Client: The target is peptidyl-tRNA hydrolase from Aquisphaera giovannonii.

Target sequence: MKMYILVRESVPLGFAVLASAHASLAAYLKFRDAPEVAEWLSGPFSKVVCRVSDEEFERARAVEDHVVLTESALGGQEVAMAFRPREEWPKSFKFLKLYR

Starting binder: MSEDFKKLSKEERKKEFVEALEDAGKKFGIKSDEDKKDLKIAANVAFDIYQQMAGGDSEFFFFFLNEFLDFLFSFFS

Predicted structure:
């Protein structure tokens, strides 16, 4: 059971870490009543932070139950996306590049 | 805290981070058990993200803690 967090590869490290943390909180709060989130909470809060191209970011937008975080310091750019924790993921997510 | 931070294990640093956020939450009036639970979850996840992405850099840790505190306040205030 994992929460996926996708960060645009162009975002500098400082903004990327903050945006990932912000997105994870926003996703948790939005989806905390979902049954799978209760299961996720019973474990180590596993998360997967991925560095994604702009094309990968836009494709991921079609995956249900997510939040998009914008960064005003970057002109309102969408910098991160976090998904409701779940067990099953699109196959494309397994090929995303891990952040570091 | 800053000088002792370098001597702490990862688990001890996570505990300090989570406790600092929990203490800040009390100061800013977070009272319900639900909000306290959510804050603790958020703090644990945020530390793990920081550790993965920034490799536990101690200078970045304090910057991240302060910035995340400000962000957290906006959600629970």
């Amino acid at each position: 059971m994992k929460m996926y967090i996708l960060v645009r590869e162009s975002v500098p490290l400082g903004f990327a870490v903050l945006a990932s943390a912000h997105a994870s909180l926003a996703a948790y709060l939005k989806f905390r009543d979902a049954p799978e989130v209760a299961e996720w909470l019973s474990g180590p809060f596993s998360k997967v932070v991925c560095r994604v191209s702009d094309e990968e970011f836009e494709r991921a937008r079609a995956v249900e139950d997510h939040v998009v975080l914008t960064e005003s310091a970057l002109g309102g750019q969408e910098v991160a996306m976090a998904f409701r924790p779940r067990e099953e993921w699109p196959k494309s997510f397994k090929f995303l590049k891990l952040y570091r | 805290m800053s000088e002792d931070f370098k001597k702490l294990s990862k688990e001890e640093r996570k505990k300090e981070f989570v406790e600092a956020l929990e203490d800040a939450g009390k100061k800013f009036g977070i009272k319900s058990d639900e909000d306290k639970k959510d804050l603790k979850i958020a703090a644990n996840v945020a530390f793990d993200i920081y550790q993965q992405m920034a490799g536990g850099d101690s200078e970045f840790f304090f910057f991240f803690l302060n910035e995340f505190l400000d962000f957290l306040f906006s959600f629970f205030s």

Consultant: Every structure and outcome here is a computed prediction, with nothing measured in the lab.

Client: Does the binder mutation D38W represent a predicted improvement in binding?

Consultant: No, a large regression. On helix 2, D38 forms a salt bridge with target R32, hydrogen-bonds to target Y28 and touches target L29. The candidate cannot be placed reliably, perhaps because tryptophan removes that charge pairing and adds bulk.

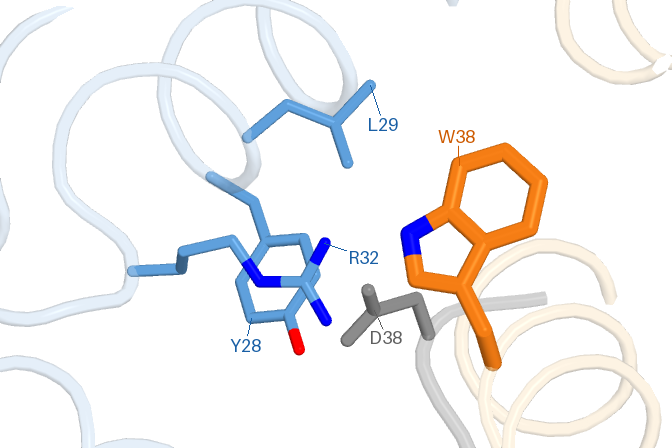
D38W beside target Y28, L29 and R32, with the old side chain gray, the new one orange and target residues blue. Each close-up shows one of several predicted models, with close polar atoms joined by dashes; only those that persist from model to model count as bonds in the text.

Client: What's E67F likely to do to binding?

Consultant: It is predicted to diminish it sharply. E67, on helix 3, rests against target L18. A ring might seem a good partner for leucine, but no dependable complex emerges, so it may crowd this spot.

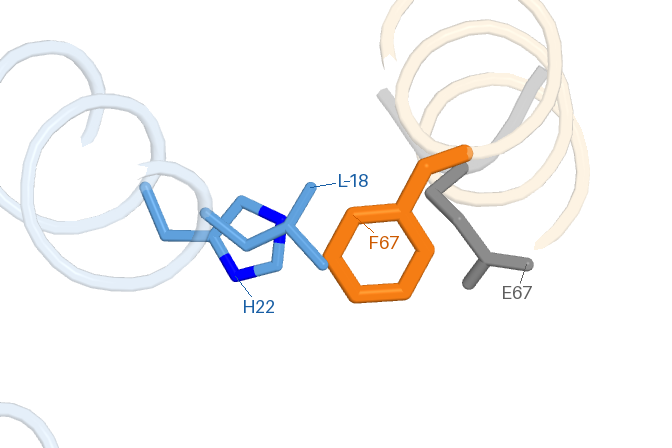
E67F, laid onto the earlier design's pose, near target L18 and H22.

Client: Should F68M be considered a downgrade from the incumbent, our best design so far?

Consultant: Yes, a steep predicted downgrade. F68 lies against target A21 and H22, and with methionine the binding arrangement becomes uncertain. A flexible chain may be a poor substitute for that broad, rigid ring.

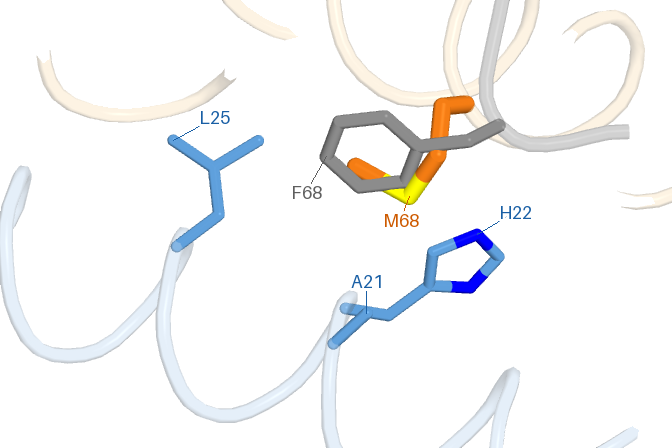
F68M near target A21, H22 and L25.

Client: Does Y50V do anything to binding at all?

Consultant: Yes, it weakens predicted binding. Y50 only grazes target V17, whereas valine packs against it. Binder L72 also gains target L25, while binder V45 loses target W40. That loss may matter, but the contacts give no clear explanation.

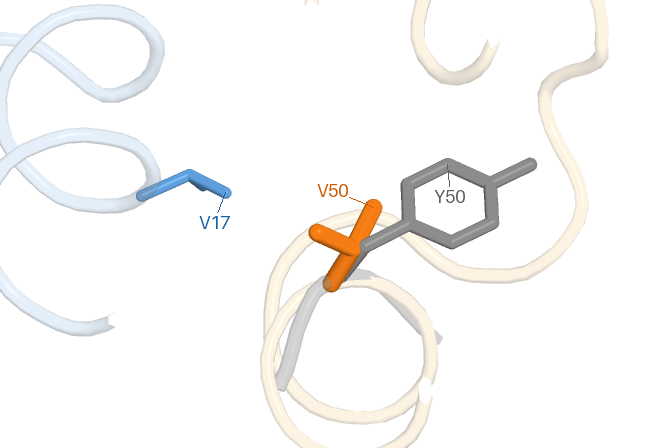
Y50V next to target V17.

Client: Is V45L an improvement?

Consultant: Yes, a predicted improvement, and it becomes the incumbent. Leucine keeps valine's contacts with target W40, F45 and K47 and reaches target S24 too, probably filling this largely nonpolar pocket better. Binder I49 trades target I5 for A21, and binder Q52 loses its hydrogen bond to the target's Y99 backbone.

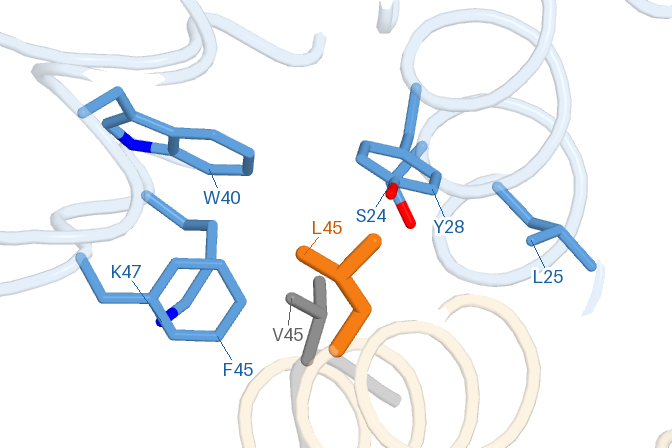
V45L among target S24, W40, F45 and K47.

Client: What should we expect from I41V?

Consultant: Likely no change, so the incumbent stays. Binder I41 touches target Y28 and L41; valine keeps both and adds target F45. Either branched, nonpolar side chain appears adequate.

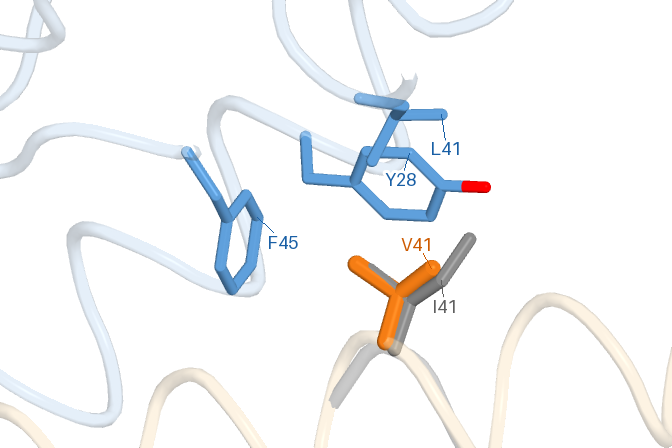
I41V with target Y28, L41 and F45.

Client: Would L45Q be a downgrade?

Consultant: Yes, a severe one in the predictions. Leucine's packing against target S24, W40, F45 and K47 gives way to an unreliable pose. Burying a polar amide beside those aromatic rings is probably costly.

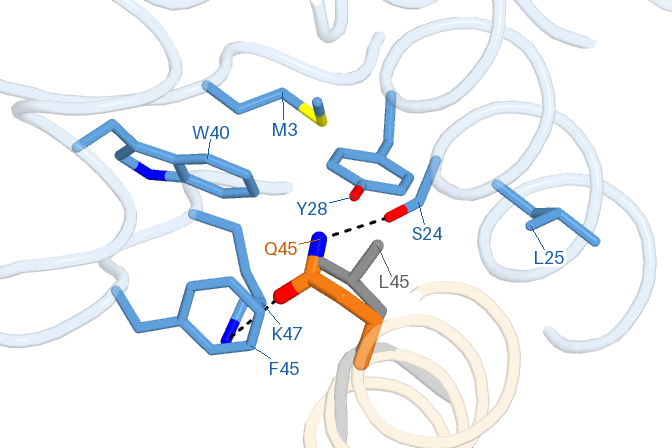
L45Q surrounded by target S24, W40, F45 and K47.

Client: Does L45N affect binding?

Consultant: Yes, it is predicted to weaken it. Asparagine hydrogen-bonds to target S24 and K47 and still touches target F45, but loses target W40. Binder Q52 regains the target's Y99 backbone, and binder I49 shifts from target A21 to I5 and V49. The new bonds may explain why it suffers less than glutamine, yet they seem not to replace leucine's packing.

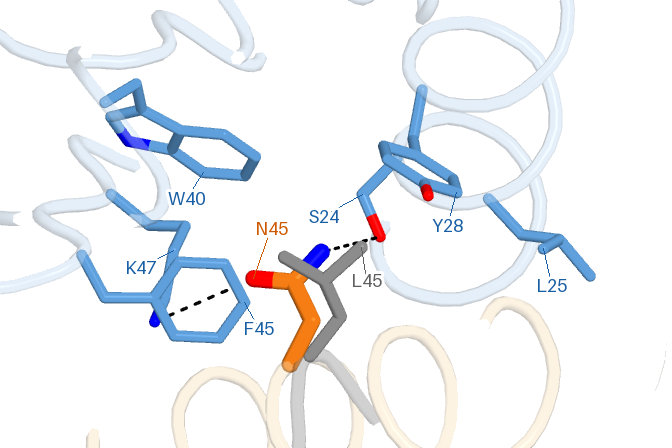
L45N near target S24, W40, F45 and K47.

Client: Does L45Y+F71R improve on the incumbent?

Consultant: No, the prediction is a major regression. Tyrosine keeps leucine's partners, adds target L25 and Y28, and hydrogen-bonds to the target backbone at S24 and L25. Arginine retains F71's contact with target H22, loses L25, and reaches L69 and the T70 backbone. Despite the added contacts, an oversized ring or a partly buried charge could be costly; neither mutation is isolated.

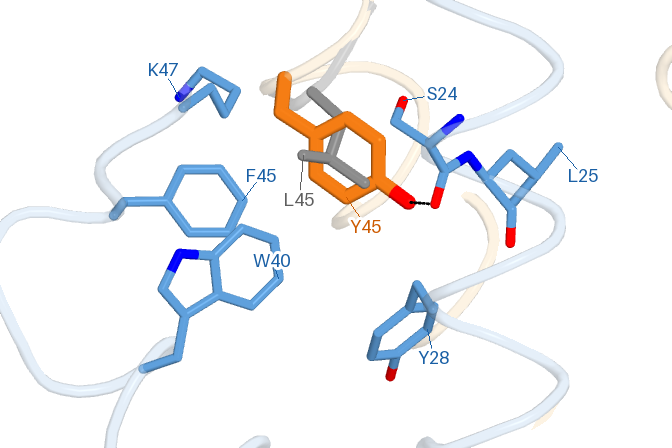
L45Y, from L45Y+F71R, among target S24, L25, Y28, W40, F45 and K47.

Client: What's M53Y likely to do?

Consultant: It is expected to diminish binding greatly. M53, on helix 2, nestles among target A16, V17, S20, V49 and Y99. With tyrosine there is no trustworthy pose, suggesting that a stiff ring cannot follow the pocket's shape.

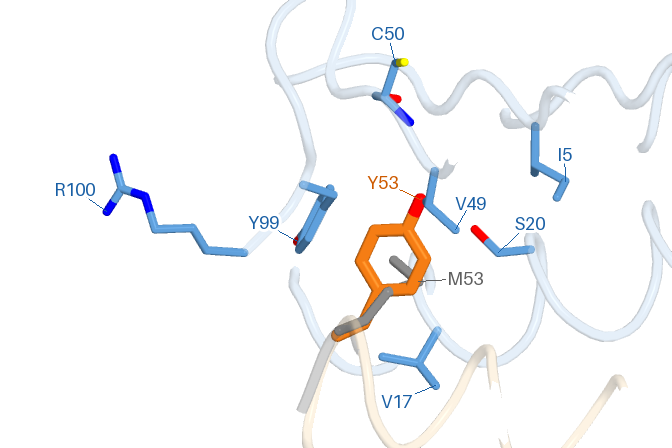
M53Y, laid onto the earlier design's pose, near target V17, S20, V49 and Y99.

Client: Should we count A54M as a downgrade?

Consultant: No, a large predicted upgrade, and the new incumbent. Alanine scarcely reaches target V17 and R100, while methionine packs against target L13 and V17, plausibly covering nonpolar surface left open before. Binder F71 also gains target L69, and binder F75 gains target A26.

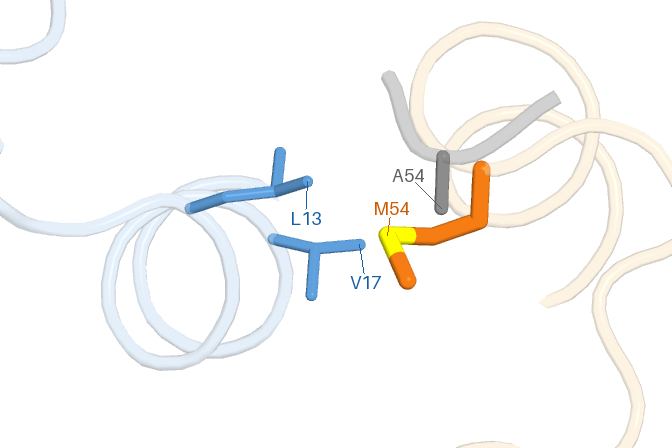
A54M beside target L13 and V17.

Client: Does E34Q do anything at all?

Consultant: Not really, it's predicted to be neutral, and we keep the incumbent. E34, on helix 2, has no lasting target contact, and glutamine only brushes target Y28 and R32. The charge seems unimportant at this edge.

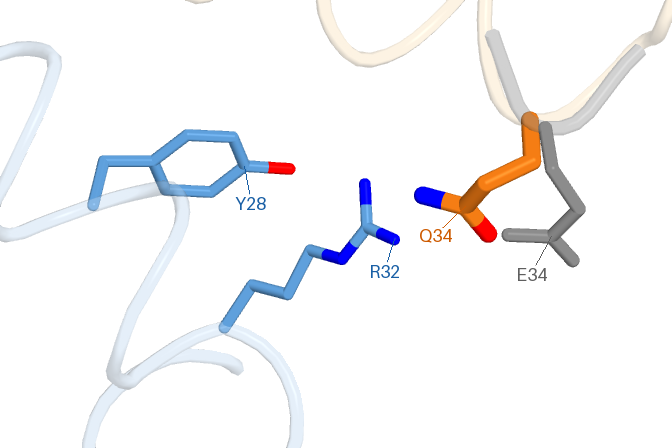
E34Q near target Y28 and R32.

Client: Does F61M+E67S represent an improvement?

Consultant: Yes, predicted binding improves, and both mutations join the incumbent. Binder position 61 has no persistent target contact before or after. Serine only skims target L18 and H22, where E67 packs on L18. Removing a charge beside leucine without adding bulk could help, but the contacts don't explain the gain, and neither mutation can be credited alone.

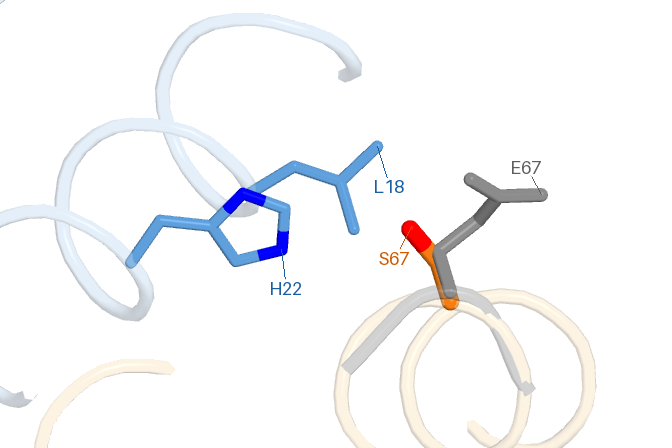
E67S, from F61M+E67S, near target L18 and H22.

Client: What's the likely effect of M54E+F60N?

Consultant: It is predicted to diminish binding. Glutamate keeps methionine's contacts with target L13 and V17 but brings a charge to them. Asparagine gives up F60's hold on target G14, V17 and L18. Both put polar groups at a greasy patch, so either could be responsible, despite a few contacts gained elsewhere.

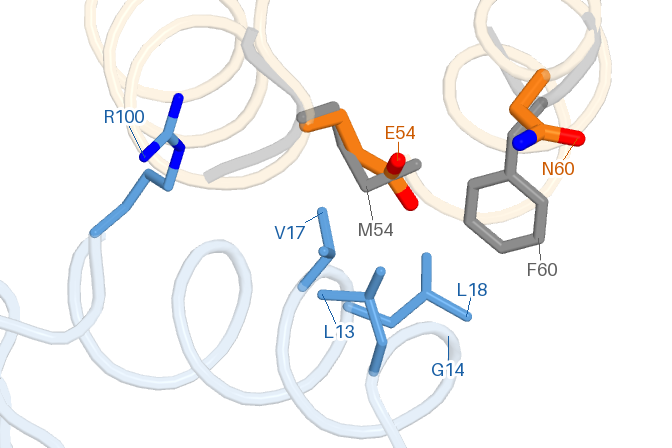
M54E+F60N by target L13, G14, V17 and L18.

Client: Is E34Q a downgrade on the present incumbent?

Consultant: No, essentially a lateral move in the predictions, and it isn't kept. Glutamine again just grazes target Y28 and R32, where glutamate makes no stable contact. Binder I41 picks up target F45, to no evident benefit.

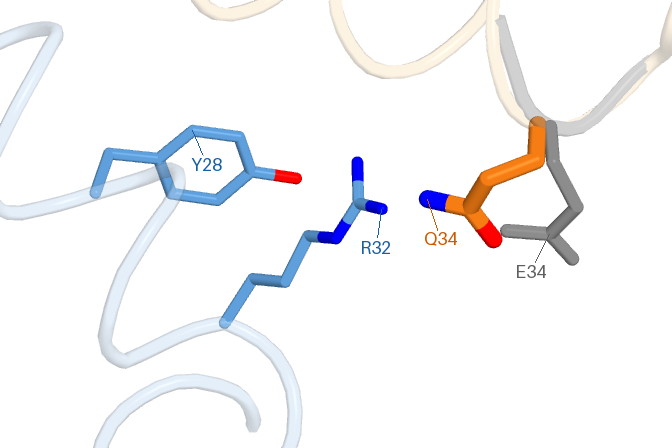
E34Q alongside target Y28 and R32.

Client: Does E34Q+M53G change binding?

Consultant: Yes, it greatly weakens predicted binding. Q34 now packs against target R32, but glycine leaves methionine's pocket empty, only skirting target L13, V17 and R100. Binder F60 also loses target V17. Since E34Q alone is neutral, M53G is the probable cause; glycine may loosen the helix too.

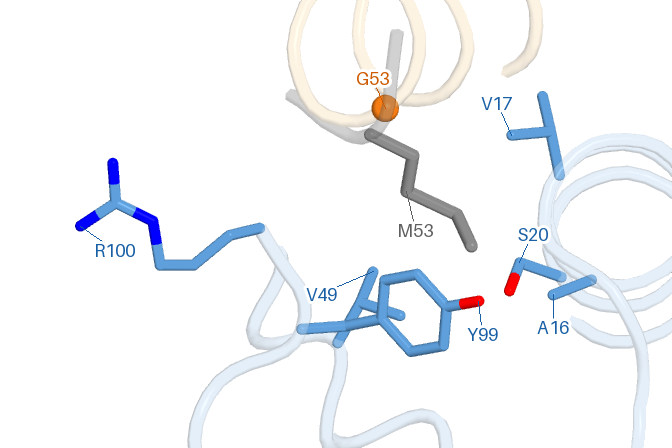
M53G, from E34Q+M53G, with target A16, V17, S20, V49 and Y99.

Client: Is F64A an improvement?

Consultant: No, a large predicted regression. F64 spans target V17, L18 and A21, while alanine hardly reaches L18. Binder Y50 gains target A21 and binder F68 gains target H22, but binder F60 loses target G14. The neighbours apparently cannot make up for the missing ring.

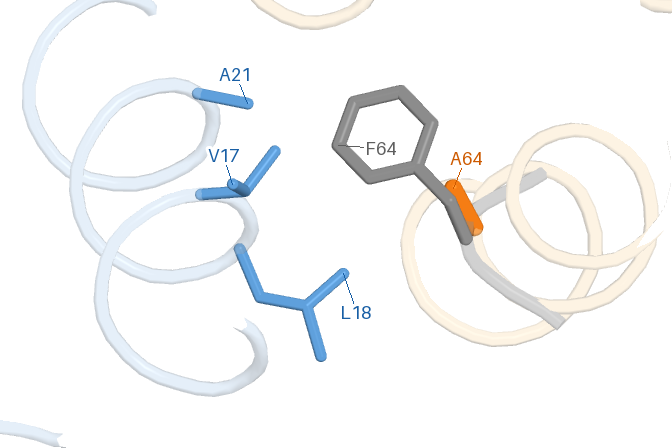
F64A facing target V17, L18 and A21.

Client: What's F75S likely to do to binding?

Consultant: Likely nothing, going by the predictions, so the incumbent stands. F75 packs against target A26 and L29, and serine only brushes target L25 and L29. This ring, at the end of helix 3, seems dispensable.

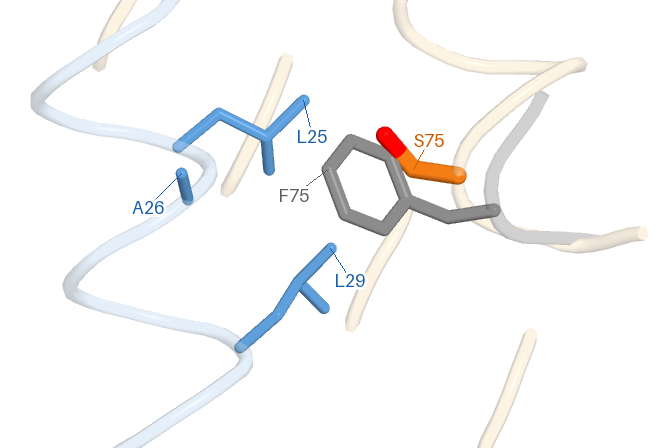
F75S near target L25, A26 and L29.

Client: Should M53I+M54L be considered a downgrade?

Consultant: Yes, a large one as modelled. Isoleucine keeps target V17, V49 and Y99 but loses A16 and S20; leucine keeps target V17 but loses L13. Binder F60 and F64 also shed contacts, though binder I41, N44 and I49 gain some. Branched chains may lack methionine's reach, but the two effects cannot be separated.

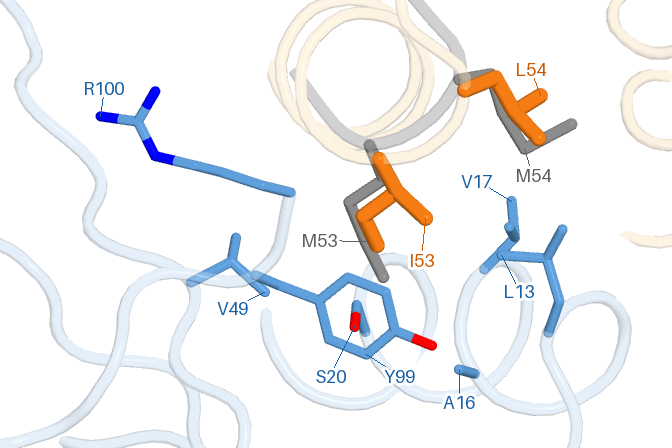
M53I+M54L among target L13, A16, V17, S20, V49 and Y99.

Client: Which design comes out best overall?

Consultant: The one carrying V45L+A54M+F61M+E67S, with a confidently modelled interface and far better predicted binding than the start.

Final binder: MSEDFKKLSKEERKKEFVEALEDAGKKFGIKSDEDKKDLKIAANLAFDIYQQMMGGDSEFMFFFLNSFLDFLFSFFS

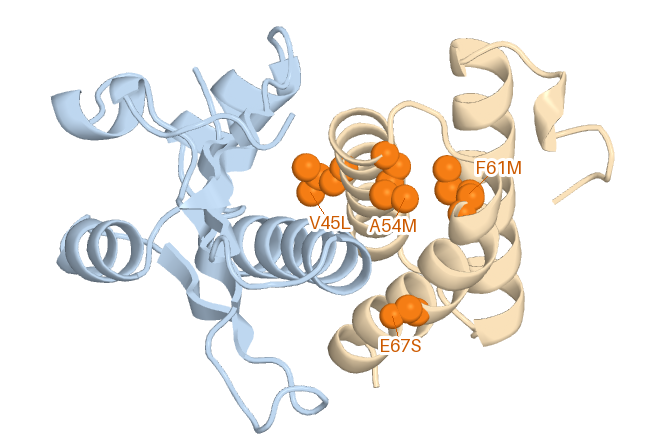
The final complex, with the target pale blue, the binder pale orange and side chains that differ from the start as orange spheres.

Client: So what does this target want from a binder?

Consultant: The predictions favor well-fitted nonpolar side chains along the target helix from L13 to L29 and in the adjoining pockets. On binder helix 2, that means leucine at 45 against target W40 and F45, methionine at 53 between target S20, V49 and Y99, and methionine at 54 over target L13 and V17. On helix 3, they favor phenylalanine at 64 and 68 around target A21, and probably at 60 and 71, which change only in paired mutations.

Binder D38 is worth keeping for its pairing with target R32. Binder D48 also forms a salt bridge, with target K47, though no candidate tests it. Serine at binder 67 is favored together with methionine at 61, and tyrosine beats valine at 50. Binder positions 34, 41 and 75 tolerate the substitutions tried.

The predictions argue against polar amides at binder 45, new aromatic rings at 38, 53 or 67, and stripping away the side chain at 53 or 64. Extra contacts or hydrogen bonds alone do not ensure better predicted binding; the side chain's shape and polarity need to suit the site.